Designing a minibinder against muconolactone delta-isomerase

The target surface in question, on Pseudomonas muconolactone delta-isomerase, is made up of a helical stretch, neighbouring strands and a loop between them. The binder is a 69-residue miniprotein. Nothing here is measured: every structure and outcome comes from computational prediction.

Target sequence: MTFQRRSNSKPRFTVMRSFAIALTATLTFSLANAAFAAQQLPKVPTTKIIAIGSLTPTATPDAVSAVLPEEVRETVKLSLAGKIEQWNVRTDKSGVVFVLNVTDVSEARDMFAKMPLDKAGLMTFEFIPVGPLSPLALLLDQPAH

Starting binder: MEPLPLSRRERRRLRRMLRQTERQFEELARAGRFDKAYFAYDWALGIARFIGEDPDAVEEAFEEVLREV

Computed backbone of the complex, before any changes:
Amino acid sequence: MTFQRRSNSKPRFTVMRSFAIALTATLTFSLANAAFAAQQLPKVPTTKIIAIGSLTPTATPDAVSAVLPEEVRETVKLSLAGKIEQWNVRTDKSGVVFVLNVTDVSEARDMFAKMPLDKAGLMTFEFIPVGPLSPLALLLDQPAH
Amino acid sequence: MEPLPLSRRERRRLRRMLRQTERQFEELARAGRFDKAYFAYDWALGIARFIGEDPDAVEEAFEEVLREV
């Protein structure tokens, strides 16, 4: 005679409730923080665009050197047209950073899509719209004593 | 390739960009970042040729810093 006991071992419902409650509380806290941050600072106007250029994986020194004379010429034309505030060579990888005197990301993309290195598939750009630091603007607006 | 006609202000701006790029290839070379130093050097050569400055002077500056490292 073999006694078969059927034992119902149920997962602890408390563990599943606690996990769901913790996840919900985290989401609501994050949303409240985002709304609070948006209320504290005025909207910052875009006054410059940062263009961050990186060589592509297919870029070889020979391919870049063959295109770079024309690239520099076109970059200088943009600078003379007042489109470039500053440029720097990157120190973390082979590439360049431009500070552009444009406020529309679409314009910045169109300008750089025409550039020889970009057309040759040797460089890509990321465009970051930027403006003045908002807390400094609040200090400038405070009444003097 | 003939340089574009430049105003005095435009020439000063482009010469400042050249000197800044030269400082960068020197700093990169002294830091042992030679592939990046050569990239910055190629940019400096292009600017010098475009504005009608002697590219041999840019080459001498780069060779001098390479001898130091």

Each candidate is made from the best design so far and compared with it. Edits always refer to binder residues.

Problem: Is Q24→E, in helix 1, predicted to improve binding to the target?

Solution: No, predicted binding is worse. The edit swaps a neutral amide for a negative charge, but neither design has a reliable placement on the target, so contacts cannot explain the decline. Q24 stays.

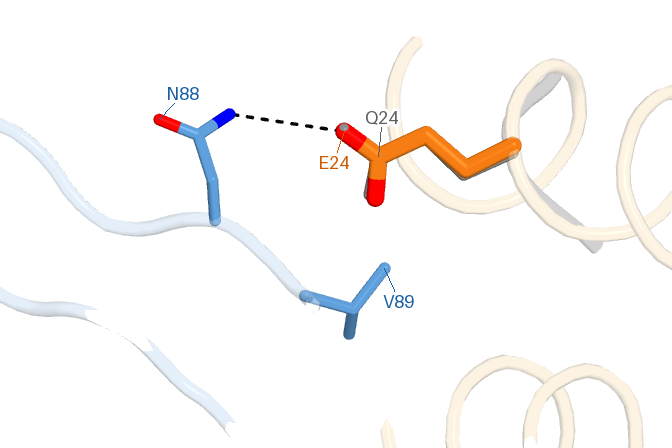
Q24→E near target N88 and V89, with the old side chain gray, the new one orange and target residues blue. Throughout, dashed lines are the polar contacts of just the one model drawn; the discussion ignores those that don't recur across predictions.

Problem: Evaluate E10→D, in helix 1: is the predicted binder better, worse or equivalent?

Solution: Equivalent. The side chain shortens and keeps its charge, and the binder's placement remains uncertain. E10 stays.

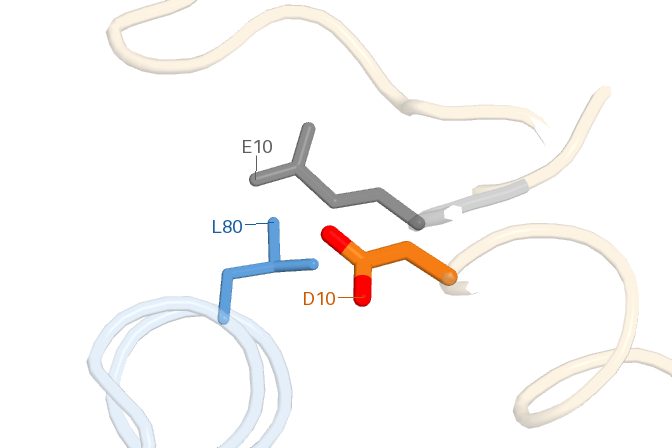
E10→D beside target L80.

Problem: Would the binder be expected to bind better or worse after A40→L, in helix 2?

Solution: Neither, it should be similar. The larger hydrophobic side chain brings no dependable docking position, and A40 is kept.

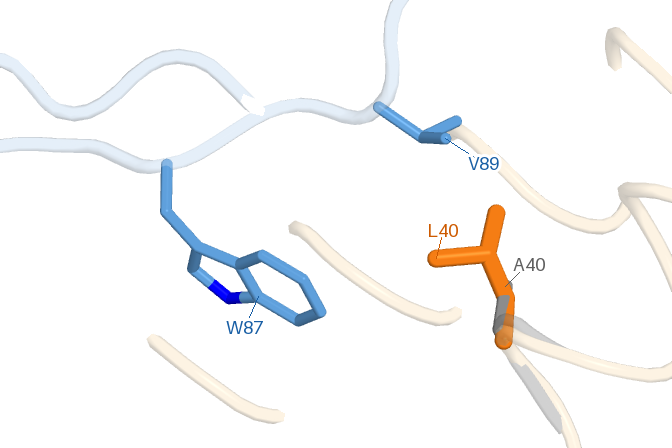
A40→L near target W87 and V89.

Problem: Should I expect Q24→H to leave binding intact, or change it?

Solution: Expect it to stay roughly intact. Histidine, like glutamine, is polar and can form hydrogen bonds, but with the complex still unresolved there are no contacts to compare. The edit is set aside.

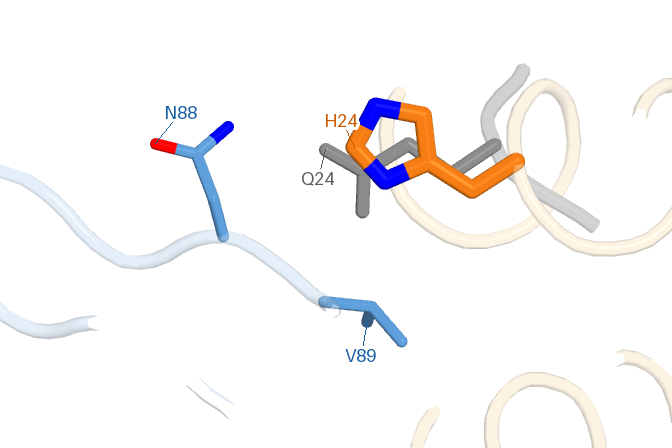
Q24→H near target N88 and V89.

Problem: Does the modelled Q24→F variant hold onto the target as well as before?

Solution: No, it is predicted to hold on less well. A hydrophobic ring here also fails to settle the binder, leaving no structural explanation. Glutamine remains.

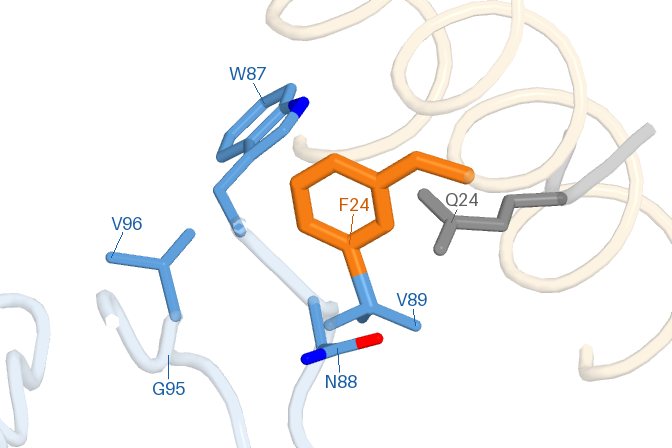
Q24→F with target W87, N88, V89, G95 and V96.

Problem: Does E10→M/Q20→D, both in helix 1, improve computed binding?

Solution: No, it makes computed binding worse. The pair removes a negative charge at one site and adds one further along. With no trustworthy pose, neither edit can be singled out, and both are dropped.

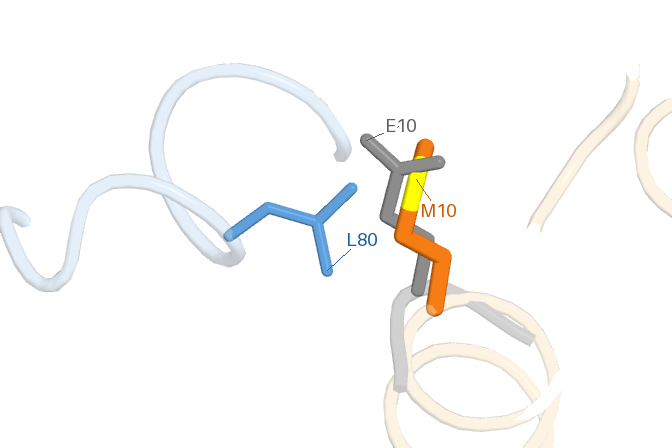
The E10→M edit beside target L80.

Problem: Evaluate M17→K/K36→V, in helices 1 and 2 respectively: better, worse or equivalent?

Solution: A far better binder, by prediction, and now with a defined pose. K17 lies against target strand residue W87 and hydrogen bonds to its backbone, which methionine's side chain could not do. V36 rests against K93 and S94 in the target's loop, where the old lysine may have been repelled by K93. Either edit or both could be responsible, and together they become the best design so far.

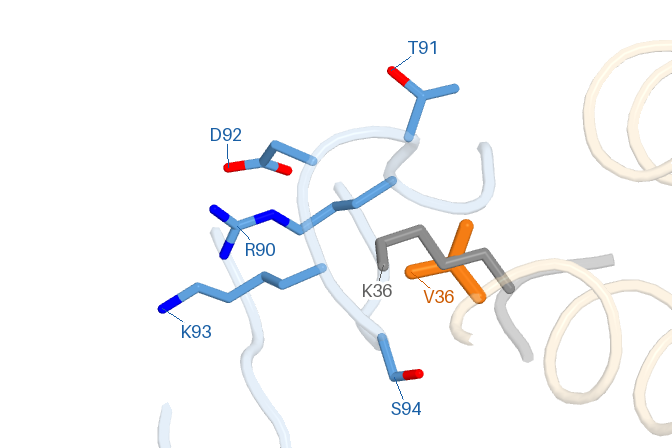
The K36→V edit beside target R90, T91, D92, K93 and S94.

Problem: Would predicted binding be better or worse after Y38→D, in helix 2?

Solution: Worse, apparently. The tyrosine packs against target P61, whereas the aspartate touches target P11 instead. Aromatic rings pair well with proline, and a small charged group is probably a poor substitute. Y38 stays.

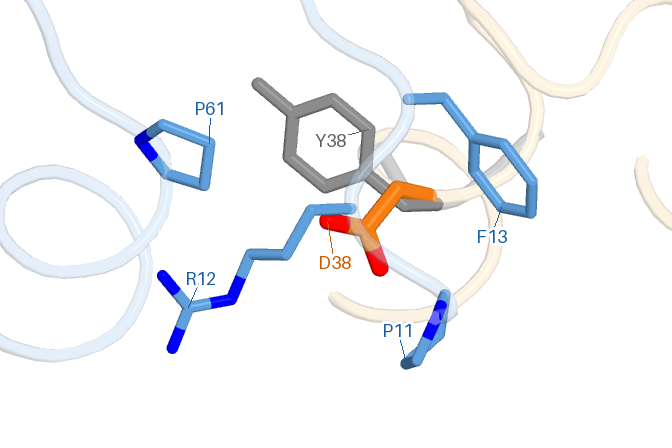
Y38→D with target P11, R12, F13 and P61.

Problem: Should I expect K17→I to preserve binding, or change it?

Solution: Expect a change for the worse. Isoleucine still touches target W87 but cannot hydrogen bond to its backbone. Elsewhere, binder V36 reaches target T91, while binder Y38 leaves target P61. The result suggests that lysine's polar tip matters in addition to its hydrocarbon stem, and K17 is retained.

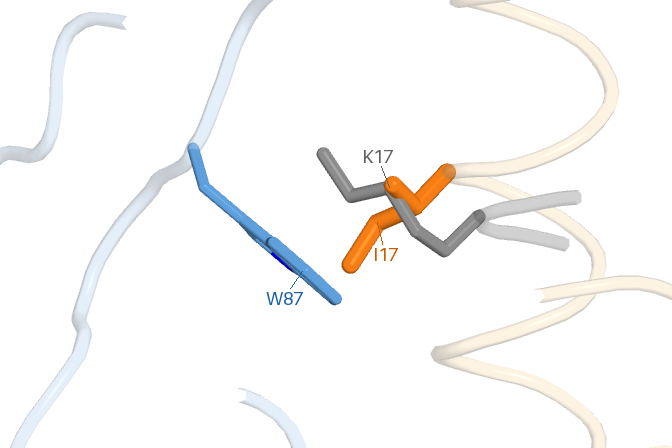
K17→I beside target W87.

Problem: Is the F50→I variant, edited in helix 2, predicted to hold on as well as before?

Solution: Yes, and far better. Phenylalanine contacts R73 and V76 on the target helix, and isoleucine keeps these and adds V72. Binder M1, L4 and V36 gain contact with target E70, V76 and T91 respectively, although binder I47 loses target W87. Removing the bulky ring plausibly lets the binder seat more comfortably against the helix. I50 is carried forward.

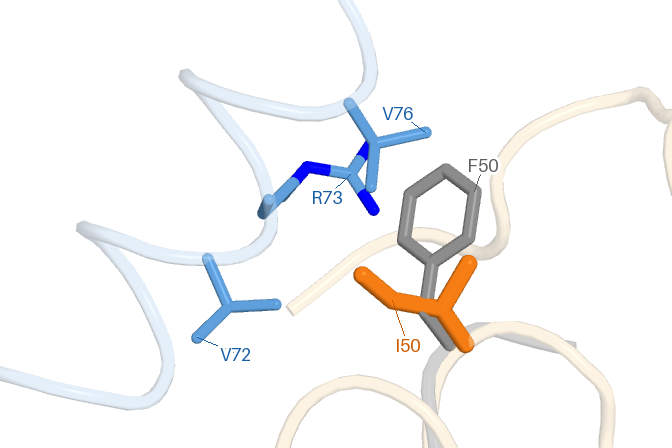
F50→I against target V72, R73 and V76.

Problem: Does L4→K, in the N-terminal loop, improve predicted binding?

Solution: No, it makes predicted binding far worse. Leucine nestles against target R73, V76 and K77, while lysine finds no lasting contact. Binder M1 also loses target E70 and R73, and the backbone of binder E2 loses its hydrogen bond to R73. Leucine seems to pin this end of the chain by covering V76 and the hydrocarbon parts of its basic neighbours. L4 stays.

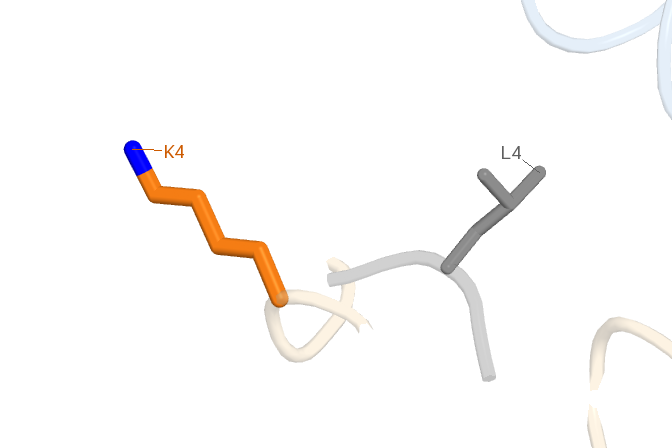
L4→K, with no target residue near enough to draw.

Problem: Evaluate L28→Y/R49→N, in helices 1 and 2 respectively: better, worse or equivalent?

Solution: A worse binder, as modelled. Tyrosine meets target T91 just as leucine does, and asparagine gives up arginine's glancing contact with target P69. These small differences do not explain the decline or show which edit causes it. Neither is kept.

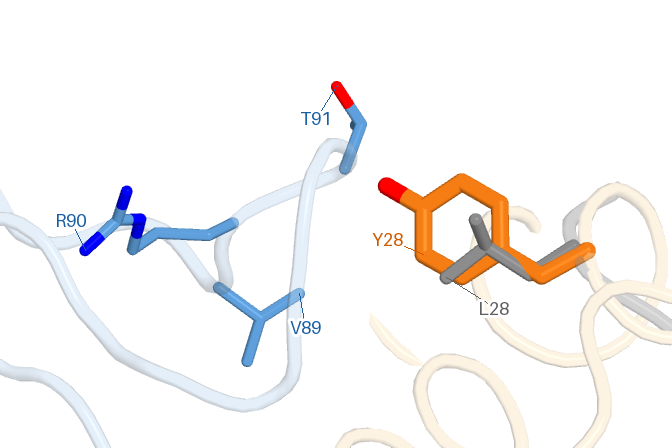
The L28→Y edit near target V89, R90 and T91.

Problem: Would the binder be expected to bind better or worse after E10→L/Q24→H?

Solution: Worse. Position 10 still touches target L80, but position 24 trades target V89 for T91, and the pose shifts. Binder F39 gains target V96, while binder M1 loses target E70, A40 loses target V89, and R33 loses its hydrogen bond to the target's T91 backbone. Q24→H alone was neutral earlier, but in a design without a settled pose, so the blame cannot be assigned to E10→L. Both are discarded.

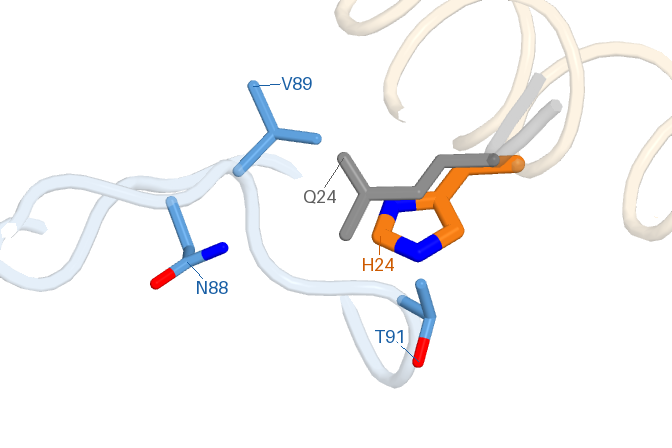
The Q24→H edit near target N88, V89 and T91.

Problem: Should I expect L4→Q to leave binding intact, or change it?

Solution: Expect a large change for the worse. Glutamine abandons leucine's contacts with target R73, V76 and K77. Binder E2 loses its hydrogen bond to target R73, R33 loses its bond to target D92, and V36 leaves target T91. New contacts from binder Y38 and W43, to target V64 and E71 respectively, do not compensate. Since neutral glutamine fails as lysine does, lost hydrophobic packing is a likelier cause than charge repulsion alone. Leucine remains.

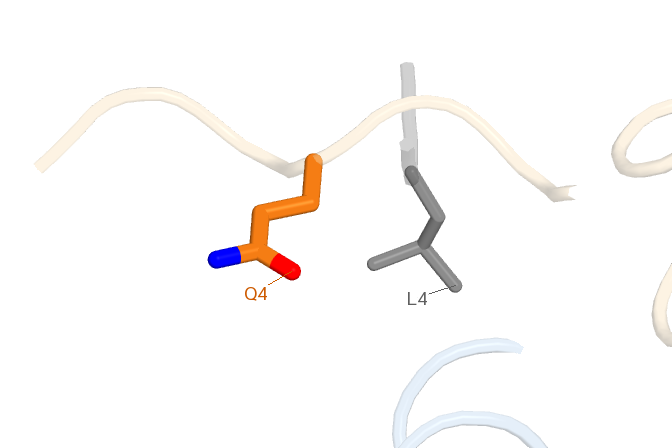
L4→Q, with no target residue within drawing range.

Problem: Does the modelled I50→V variant hold onto the target as well as before?

Solution: Yes, and it is predicted to hold on better. Valine keeps target R73 and V76 but no longer reaches V72, so added contact is not the explanation. The progression from phenylalanine through isoleucine to valine suggests a tight space that suits a compact side chain. V50 is carried forward.

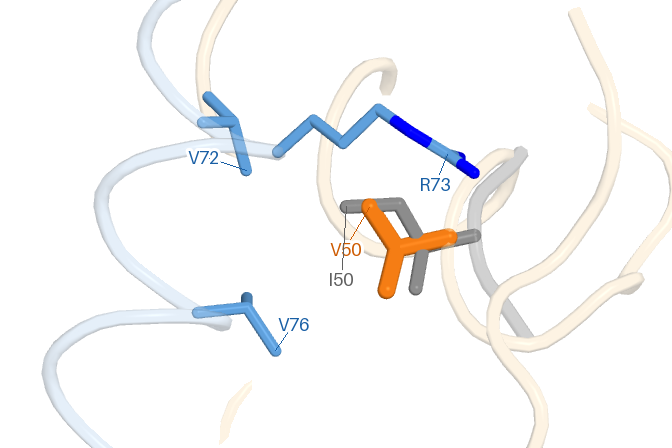
I50→V beside target V72, R73 and V76.

Problem: Does R33→A, in the loop between the binder's helices, improve predicted binding?

Solution: No, it is roughly neutral. Arginine hydrogen bonds to the backbone of target T91 and D92, whereas alanine makes no stable contact. Those bonds apparently add little, perhaps because water can replace them. With no gain from the edit, R33 stays.

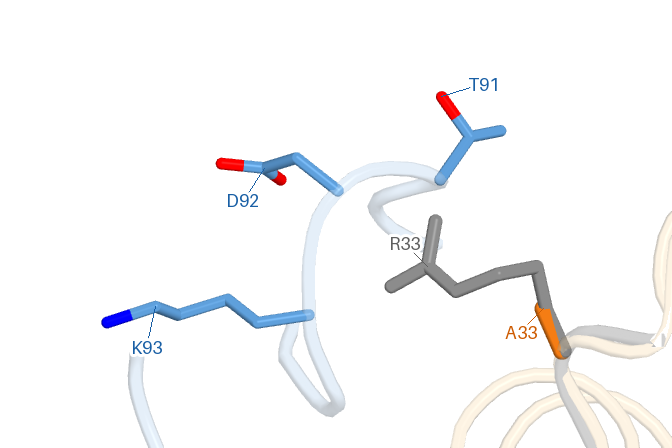
R33→A near target T91, D92 and K93.

The best design overall differs from the start by M17→K/K36→V/F50→V. Its predicted binding is far better, and its interface is modelled with confidence.

Final binder: MEPLPLSRRERRRLRRKLRQTERQFEELARAGRFDVAYFAYDWALGIARVIGEDPDAVEEAFEEVLREV

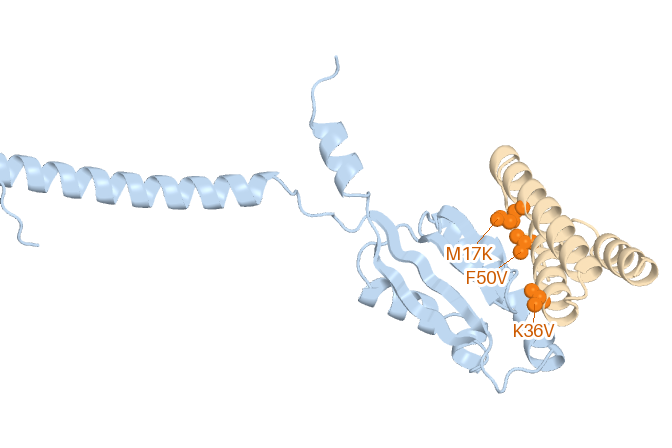
The final complex, with the target pale blue, the binder pale orange and side chains that differ from the start as orange spheres.

Against the target helix, the predictions favor hydrophobic binder residues of the right size: leucine at position 4, across target R73, V76 and K77, and a compact valine at 50, against R73 and V76. At target W87 they favor a long side chain at binder position 17 that can both pack and donate a hydrogen bond, as lysine does. Valine at 36 fits beside target T91 and K93, though its contribution is never isolated.

The modelled interface also rests on two binder aromatics that no candidate tests. F39 contacts target L55, V64, S94, G95 and M123, while W43 sits among target L68, V72, T75, W87, V89, V96 and F98. Binder R33, despite its hydrogen bonds, appears dispensable. The changes to avoid, according to the predictions, are a polar or charged residue at binder position 4, a bulky ring at 50, a purely hydrophobic side chain at 17 and aspartate in place of Y38.